User: Which surface does this minibinder cover on its target, a DUF86 domain-containing protein from Actinomycetota?

Target: MVDTDRVRRLLVMLERYRDLLAEDAPDPFRRRHLVQTAAQICIDLANHVIAADGHRTPRDYGDAFRVLAEVGVLDDGLAGRMIALAGARNLIVHLYAEVDDELLARSIRDGGLDDLGAFAARIAALAA

Starting binder: SNSGFENFKKSMAELFKRSAKNASREALEEALKDAESNLEVVVDEDTRRFFRAMIRILKEALAQ

In silico complex, binder last:
Amino acid sequence: MVDTDRVRRLLVMLERYRDLLAEDAPDPFRRRHLVQTAAQICIDLANHVIAADGHRTPRDYGDAFRVLAEVGVLDDGLAGRMIALAGARNLIVHLYAEVDDELLARSIRDGGLDDLGAFAARIAALAA
Amino acid sequence: SNSGFENFKKSMAELFKRSAKNASREALEEALKDAESNLEVVVDEDTRRFFRAMIRILKEALAQ
């Protein structure tokens, strides 16, 4: 069973990071941090649910969202979009110096904030 | 379902294209490895097309 206190704390943090990402024009360094941290909270939540309910062990962060879809926590569409959103985090890691921060911010705002919200709602239902 | 995902795909494709142009071979190889790993676990066809497009961009950059 999930640790409901841990889940609620992580969801509160995720909501805070969603709100900060929705604000206009924070500096590029802060924006990269906000994206990276929001994505990491989602990965941590996914891994916690997987471990707590004894589902198959994912191979990596993308597979964690796949496992949540396999067990019915996420639909296939939302799982795919979460994998794409977490991939934006890894773009920052791999292509660091070449990342256009304004394009990154636009990409997250163009659908990422809504997907973070939808993911949070699905996880919250498990802790209720 | 998210009405903004089409815009996300466009913005991310542009970001990848600009970022890959001057990236080191090592950075491109790591990004490609990550994109290929994600494609292995994505079922949704729209998202699969997104990752295939990213992989194509990265492979073209590596071929230069």

Expert: It covers a mostly helical face, where the target's nonpolar Ile83, Ala84, Leu91, Leu95, Leu103 and Leu104 lie among charged residues such as Asp60, Asp63, Arg66, Glu98 and Asp100. All structures and binding effects here are computed and would need experimental confirmation. Each variant is compared with the baseline, the best design so far.

User: The binder's Ser19, in helix 1, touches the target's Leu95 and Glu98 and hydrogen-bonds to the Glu98 backbone. Is Ser19Arg a gain, a loss, or a wash?

Expert: A large predicted loss. No reliable bound arrangement emerges, so the new contacts are unknown. Arginine is probably too long for such a close approach.

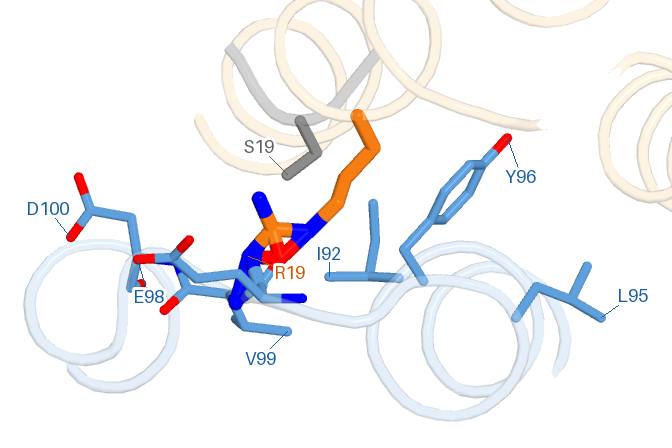
Ser19Arg, with the old side chain gray, the new one orange, and target residues including Leu95 and Glu98 blue. Throughout, dashed lines are the polar contacts of just the one model drawn; the text counts only contacts that most of the models share.

User: The binder's loop residue Val42 rests on the target's Ile83. If we introduce Val42His, should we expect improvement?

Expert: No, expect a steep decline. The binder cannot be placed with confidence. A larger, more polar ring may be a poor partner for isoleucine's hydrocarbon side chain.

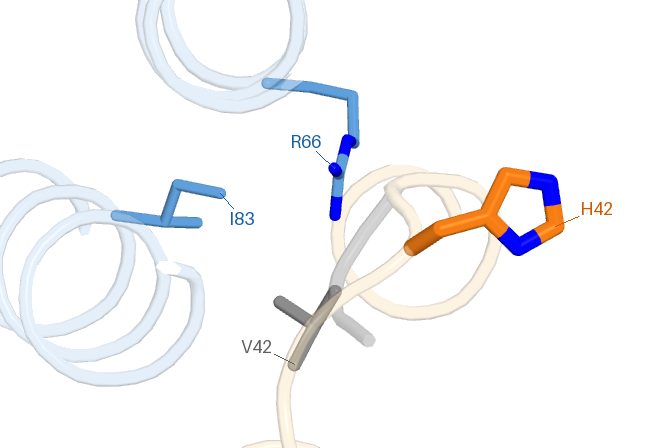
Val42His laid onto the baseline's pose, beside target Arg66 and Ile83.

User: Leu15, in binder helix 1, nestles among the target's Leu91, Val99, Asp100, Leu103 and Leu104. What is the expected outcome of Leu15Arg?

Expert: Likely severely impaired, with no dependable model of the complex. Burying a charge among leucines presumably costs more than pairing with the target's Asp100 could repay.

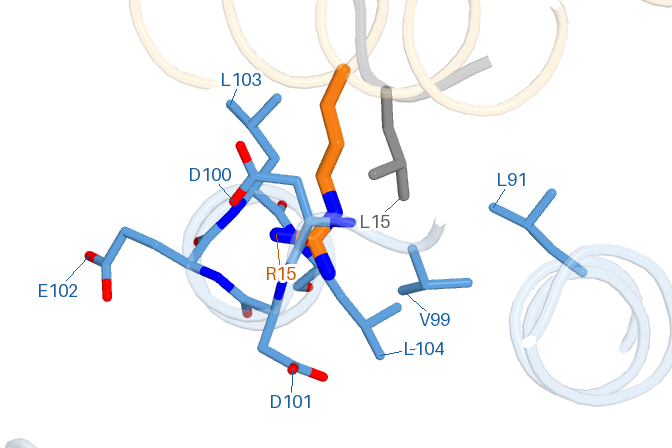
Leu15Arg laid onto the baseline's pose, among target Leu91, Asp100, Leu103 and Leu104.

User: Leu28, in binder helix 2, only grazes the target's Leu95. Up, down, or flat: how does Leu28Ile affect binding?

Expert: Flat, as predicted, so leucine stays. Isoleucine makes the same marginal contact, probably too slight for the change in branching to matter.

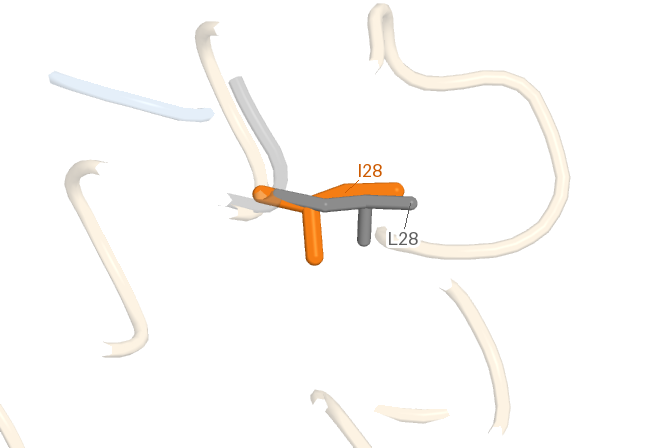
Leu28Ile, with no target residue close enough to be drawn.

User: Ala31, in binder helix 2, sits against the target's His94 and Leu95. Is Ala31Asp worse than the baseline?

Expert: Yes, it is predicted to be far worse, and no convincing docking emerges. Aspartate would likely have to shed water beside a leucine, with little to compensate its charge.

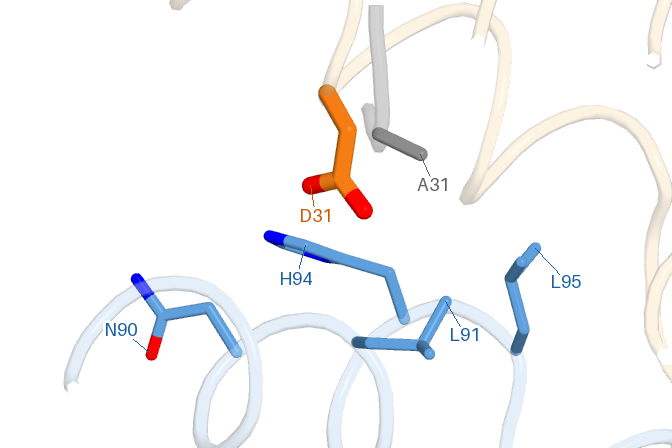
Ala31Asp laid onto the baseline's pose, near target Asn90, Leu91, His94 and Leu95.

User: Asn7, in binder helix 1, touches the target's Asp110. If we swap in Asn7Tyr, does the binder hold on any differently?

Expert: Yes, its modelled hold weakens. Tyrosine meets the target's Arg106 and Ser107, hydrogen-bonding to the former. The binder's Ser11 switches its hydrogen bond from target Asp110 to Ser107, and its Arg18 leaves target Leu103. Accommodating the ring may unsettle these neighbours.

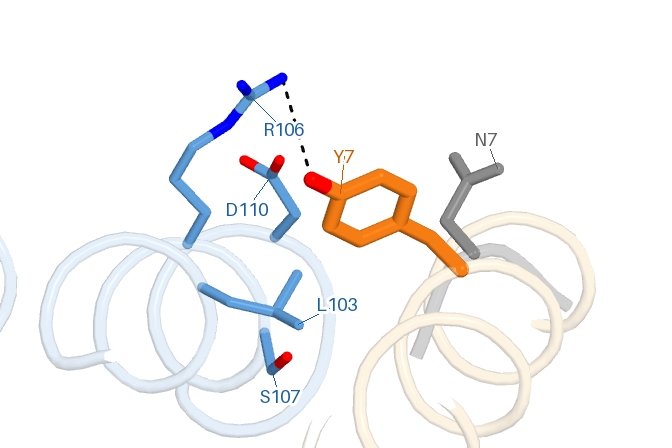
Asn7Tyr near target Arg106, Ser107 and Asp110.

User: The binder's Leu15 sits in the target's leucine cluster, while its Thr47, in helix 3, touches target Gly80. Leu15Val with Thr47Val: gain, loss, or wash?

Expert: A predicted gain, and both swaps enter the baseline. Val15 keeps only the contact with target Leu103 here, while Val47 meets target Gly80 and Arg81. Replacing threonine's hydroxyl with a methyl may improve packing, but neither swap is tested alone, so neither can take the credit.

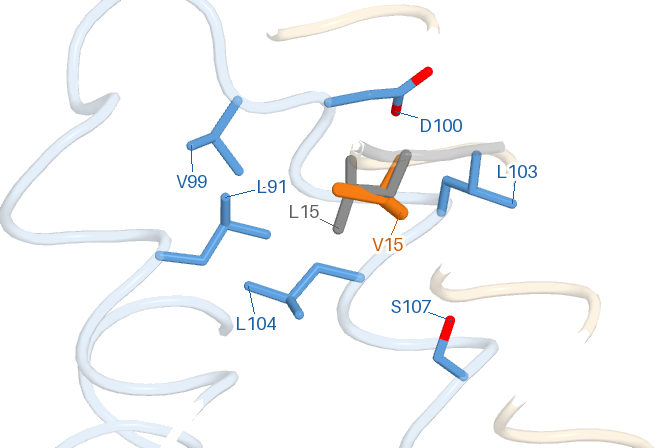
Leu15Val among target Leu91, Leu103 and Leu104.

User: The binder's loop residue Ser24 makes no lasting target contact. Should we expect Ser24Pro to help?

Expert: No, expect no meaningful change, so serine stays. Proline also remains clear of the target, although binder Ala31 picks up target His94. The loop seems to tolerate stiffening without benefiting.

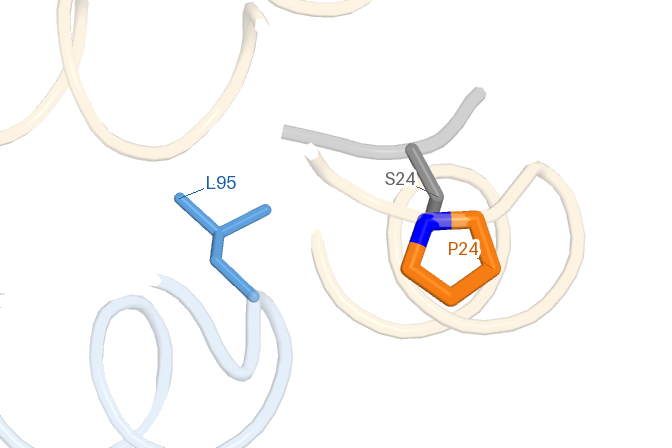
Ser24Pro with target Leu95.

User: Asn38, in binder helix 2, touches the target's Tyr61 and Ile83 and hydrogen-bonds to that tyrosine. Give the expected outcome of Asn38Gln.

Expert: Likely impaired. Glutamine still touches both, but hydrogen-bonds instead to the target's Asp60 and Gly62 backbone. Its extra methylene seems to carry the amide past Tyr61, and the replacement bonds apparently do not compensate.

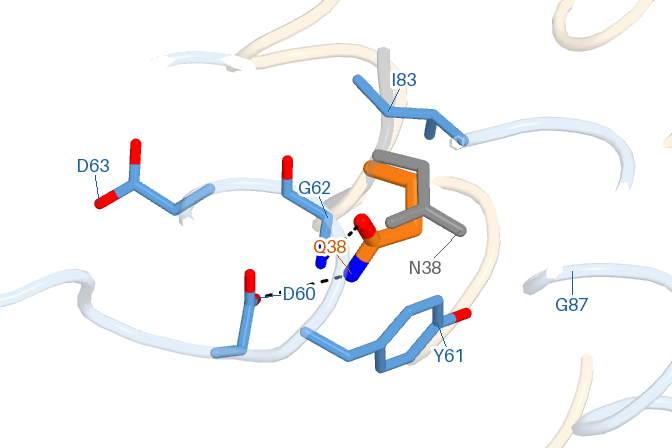
Asn38Gln near target Asp60, Tyr61, Gly62 and Ile83.

User: Val41, in binder helix 2, lies against the target's Gly62, Asp63 and Arg66. Is Val41Ser up, down, or flat?

Expert: Flat in the predictions, so valine stays. Serine hydrogen-bonds to the target's Arg59 and Asp63 and still touches Arg66, while binder Asn38 loses its packing against target Tyr61. The new bonds may merely replace ones with water.

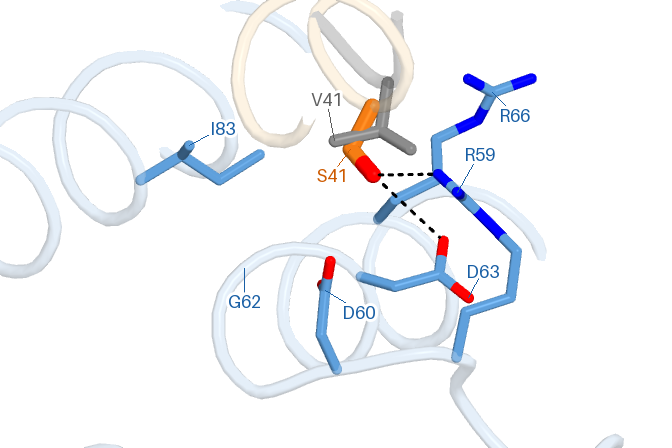
Val41Ser near target Arg59, Asp63 and Arg66.

User: The binder's Ser19 still touches target Leu95 and Glu98 and bonds to the latter's backbone. Is Ser19Ala worse than the baseline?

Expert: No, it is predicted to be better, and it is carried forward. Alanine gives up the hydrogen bond but touches both residues. The binder's Phe8, Met12 and Asp34 gain contacts with target Gly111, Ser107 and His94, respectively. Given arginine's result, small size probably matters more here than hydrogen bonding, and alanine also favors a helix.

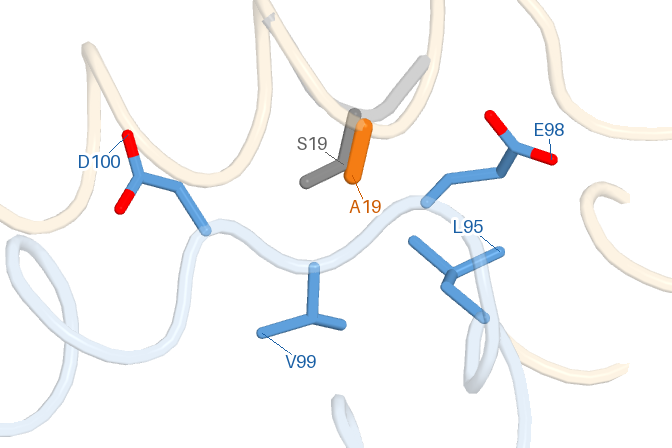
Ser19Ala beside target Leu95 and Glu98.

User: Glu30, in binder helix 2, touches target His94, and Phe51, in helix 3, covers target Ile83 and Ala84. Do Glu30Thr and Phe51Ile together change the hold?

Expert: Not really; computed binding is similar, and neither is kept. Thr30 still touches His94, while Ile51 has no stable contact. Binder Val42 gains target Gly80, but the recent Met12 and Asp34 contacts disappear. The aromatic ring appears dispensable, at least in this pairing.

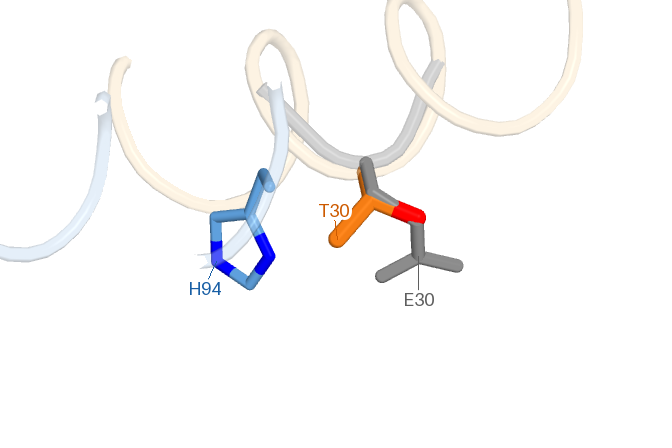
Glu30Thr beside target His94.

User: The binder's loop residue Ala23 just brushes target Leu95 and Glu98. Quick check on Ala23Ser: gain, loss, or wash?

Expert: A predicted wash, so alanine stays. Binder Ala19 and Ala31 pick up target Val99 and His94, respectively, but serine itself remains peripheral, probably leaving its hydroxyl in water.

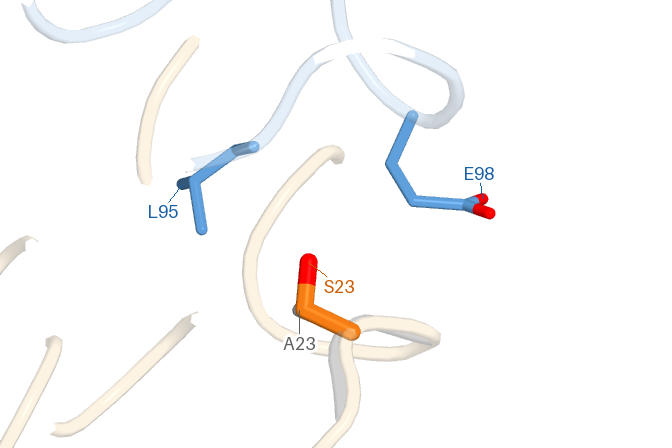
Ala23Ser near target Leu95 and Glu98.

User: In the baseline, the binder's Ala31 touches only target Leu95. If we introduce Ala31Leu, should we expect improvement?

Expert: Yes, improvement is expected, and the swap joins the baseline. Leucine reaches the target's Asn90, Leu91, His94 and Leu95. Binder Met12 also gains target Leu91, though binder Asp34 and Asn38 lose some packing. Leucine likely fills space that alanine leaves empty, without the cost of burying aspartate's charge.

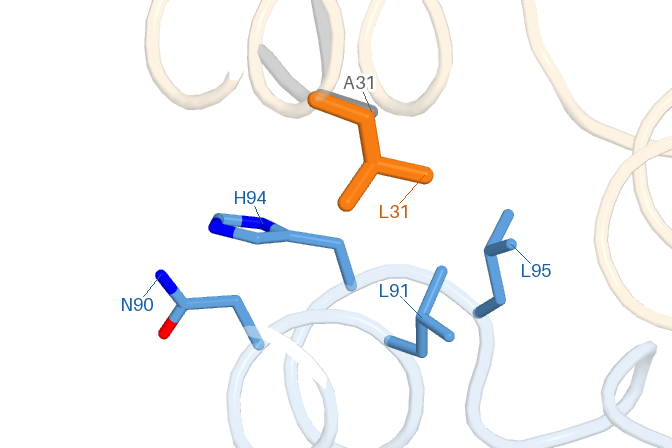
Ala31Leu among target Asn90, Leu91, His94 and Leu95.

User: The binder's terminal Ser1 has no persistent contact, and its Val41 touches target Asp63 and Arg66. What is expected of Ser1Leu with Val41Trp?

Expert: Likely much weaker binding. Leu1 stays free, while Trp41 spreads over the target's Arg59, Asp60, Gly62 and Asp63, hydrogen-bonding to Asp60. Distant contacts shift too: binder Phe8 loses target Gly111, and binder Val15 trades target Leu104 for Leu91. The bulky ring may nudge the whole binder, though the two swaps are not separated.

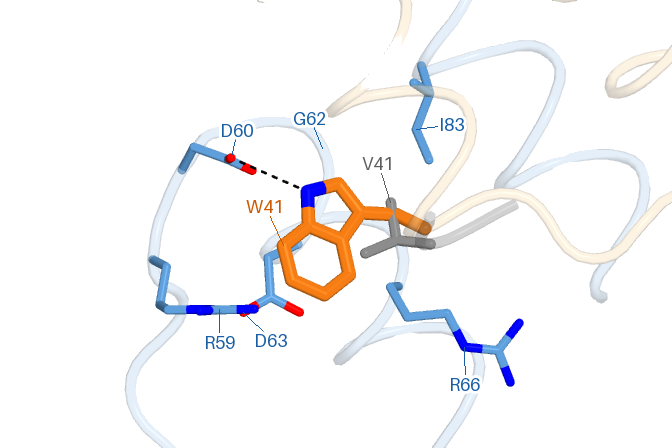
Val41Trp near target Arg59, Asp60, Gly62 and Asp63.

User: The binder's Asn38 bonds to target Tyr61 and touches Ile83, while its Val41 meets target Asp63 and Arg66. Asn38Asp with Val41Ile: up, down, or flat?

Expert: Down, by prediction. Asp38 keeps the Ile83 contact but loses the Tyr61 bond and sits near the target's negative Asp60. Binder Asp34 loses its Tyr61 bond too, while Ile41 keeps valine's contacts and adds Ile83. Charge repulsion is a plausible cause, though isoleucine may contribute.

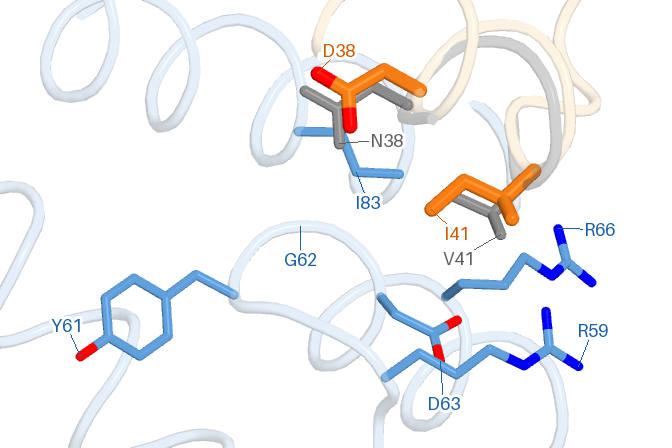
Asn38Asp and Val41Ile near target Tyr61, Asp63, Arg66 and Ile83.

User: Met12, in binder helix 1, lies against target Leu91, Leu104 and Ser107, and binder Val41 sits as before. Is Met12Gln with Val41Ile worse than the baseline?

Expert: Yes, far worse in the predictions, with no trustworthy placement of the binder. A polar amide probably suits those leucines poorly, although the pairing prevents blaming glutamine alone.

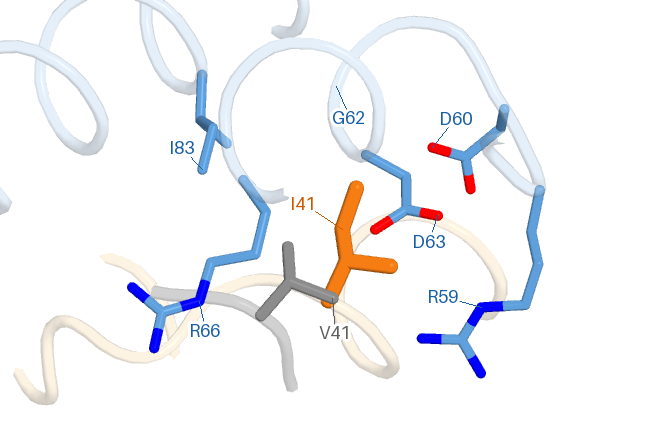
Val41Ile near target Asp63, Arg66 and Ile83.

User: In binder helix 1, Phe8 contacts target Ala84, Leu85, Ser107, Ile108 and Gly111. The binder's Arg18 forms a salt bridge with target Asp100 and touches Leu103. With Phe8Lys and Arg18Gln, does the binder hold on differently?

Expert: Yes, its predicted hold is far weaker, and its position becomes uncertain. Lysine brings charge to a largely nonpolar site, and glutamine cannot form the salt bridge. Either or both could be responsible.

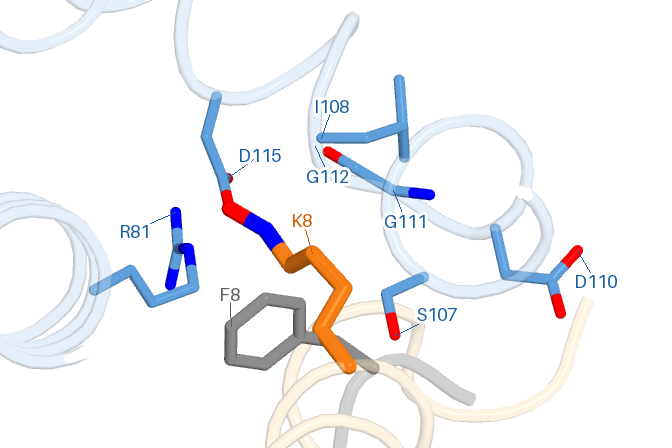
Phe8Lys near target Ser107, Ile108 and Gly111.

User: Which design comes out best overall?

Expert: The one carrying Leu15Val, Ser19Ala, Ala31Leu and Thr47Val. It is predicted to bind far better than the start, with a confidently modelled interface.

Final binder: SNSGFENFKKSMAEVFKRAAKNASREALEELLKDAESNLEVVVDEDVRRFFRAMIRILKEALAQ

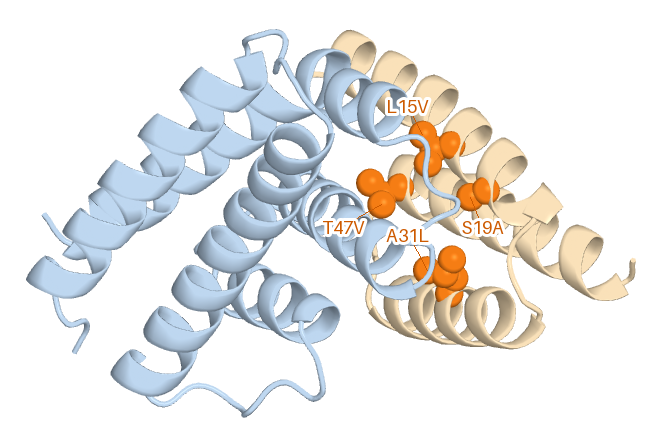
The whole final complex, with the target pale blue, the binder pale orange, and side chains that differ from the start as orange spheres.

User: What does this target want from a binder?

Expert: The predictions favor nonpolar side chains across its hydrophobic face. The binder's Phe8 lies by target Leu85 and Ile108, its Met12 and Val15 cover the cluster of Leu91, Leu103 and Leu104, and its Leu31 fills the space by target His94 and Leu95. They also favor a small alanine at binder position 19 and valine at 42. Valines at 15 and 47 are supported only as a pair.

Among polar contacts, they favor binder Asn38, whose neutral amide has the reach to bond with target Tyr61. The best design also keeps the bonds from binder Asp34 to target Tyr61 and Asn90, and the salt bridge from binder Arg18 to target Asp100, though neither residue is tested alone.

The predictions argue against charge at binder positions 15 and 31, arginine at 19, histidine at 42, tyrosine at 7 and a longer amide at 38. Paired swaps also cast doubt on lysine at 8, glutamine at 12, aspartate at 38 and tryptophan at 41. Extra hydrogen bonds at the polar edge bring no predicted gain in these variants, so well-fitted nonpolar packing looks the better prospect.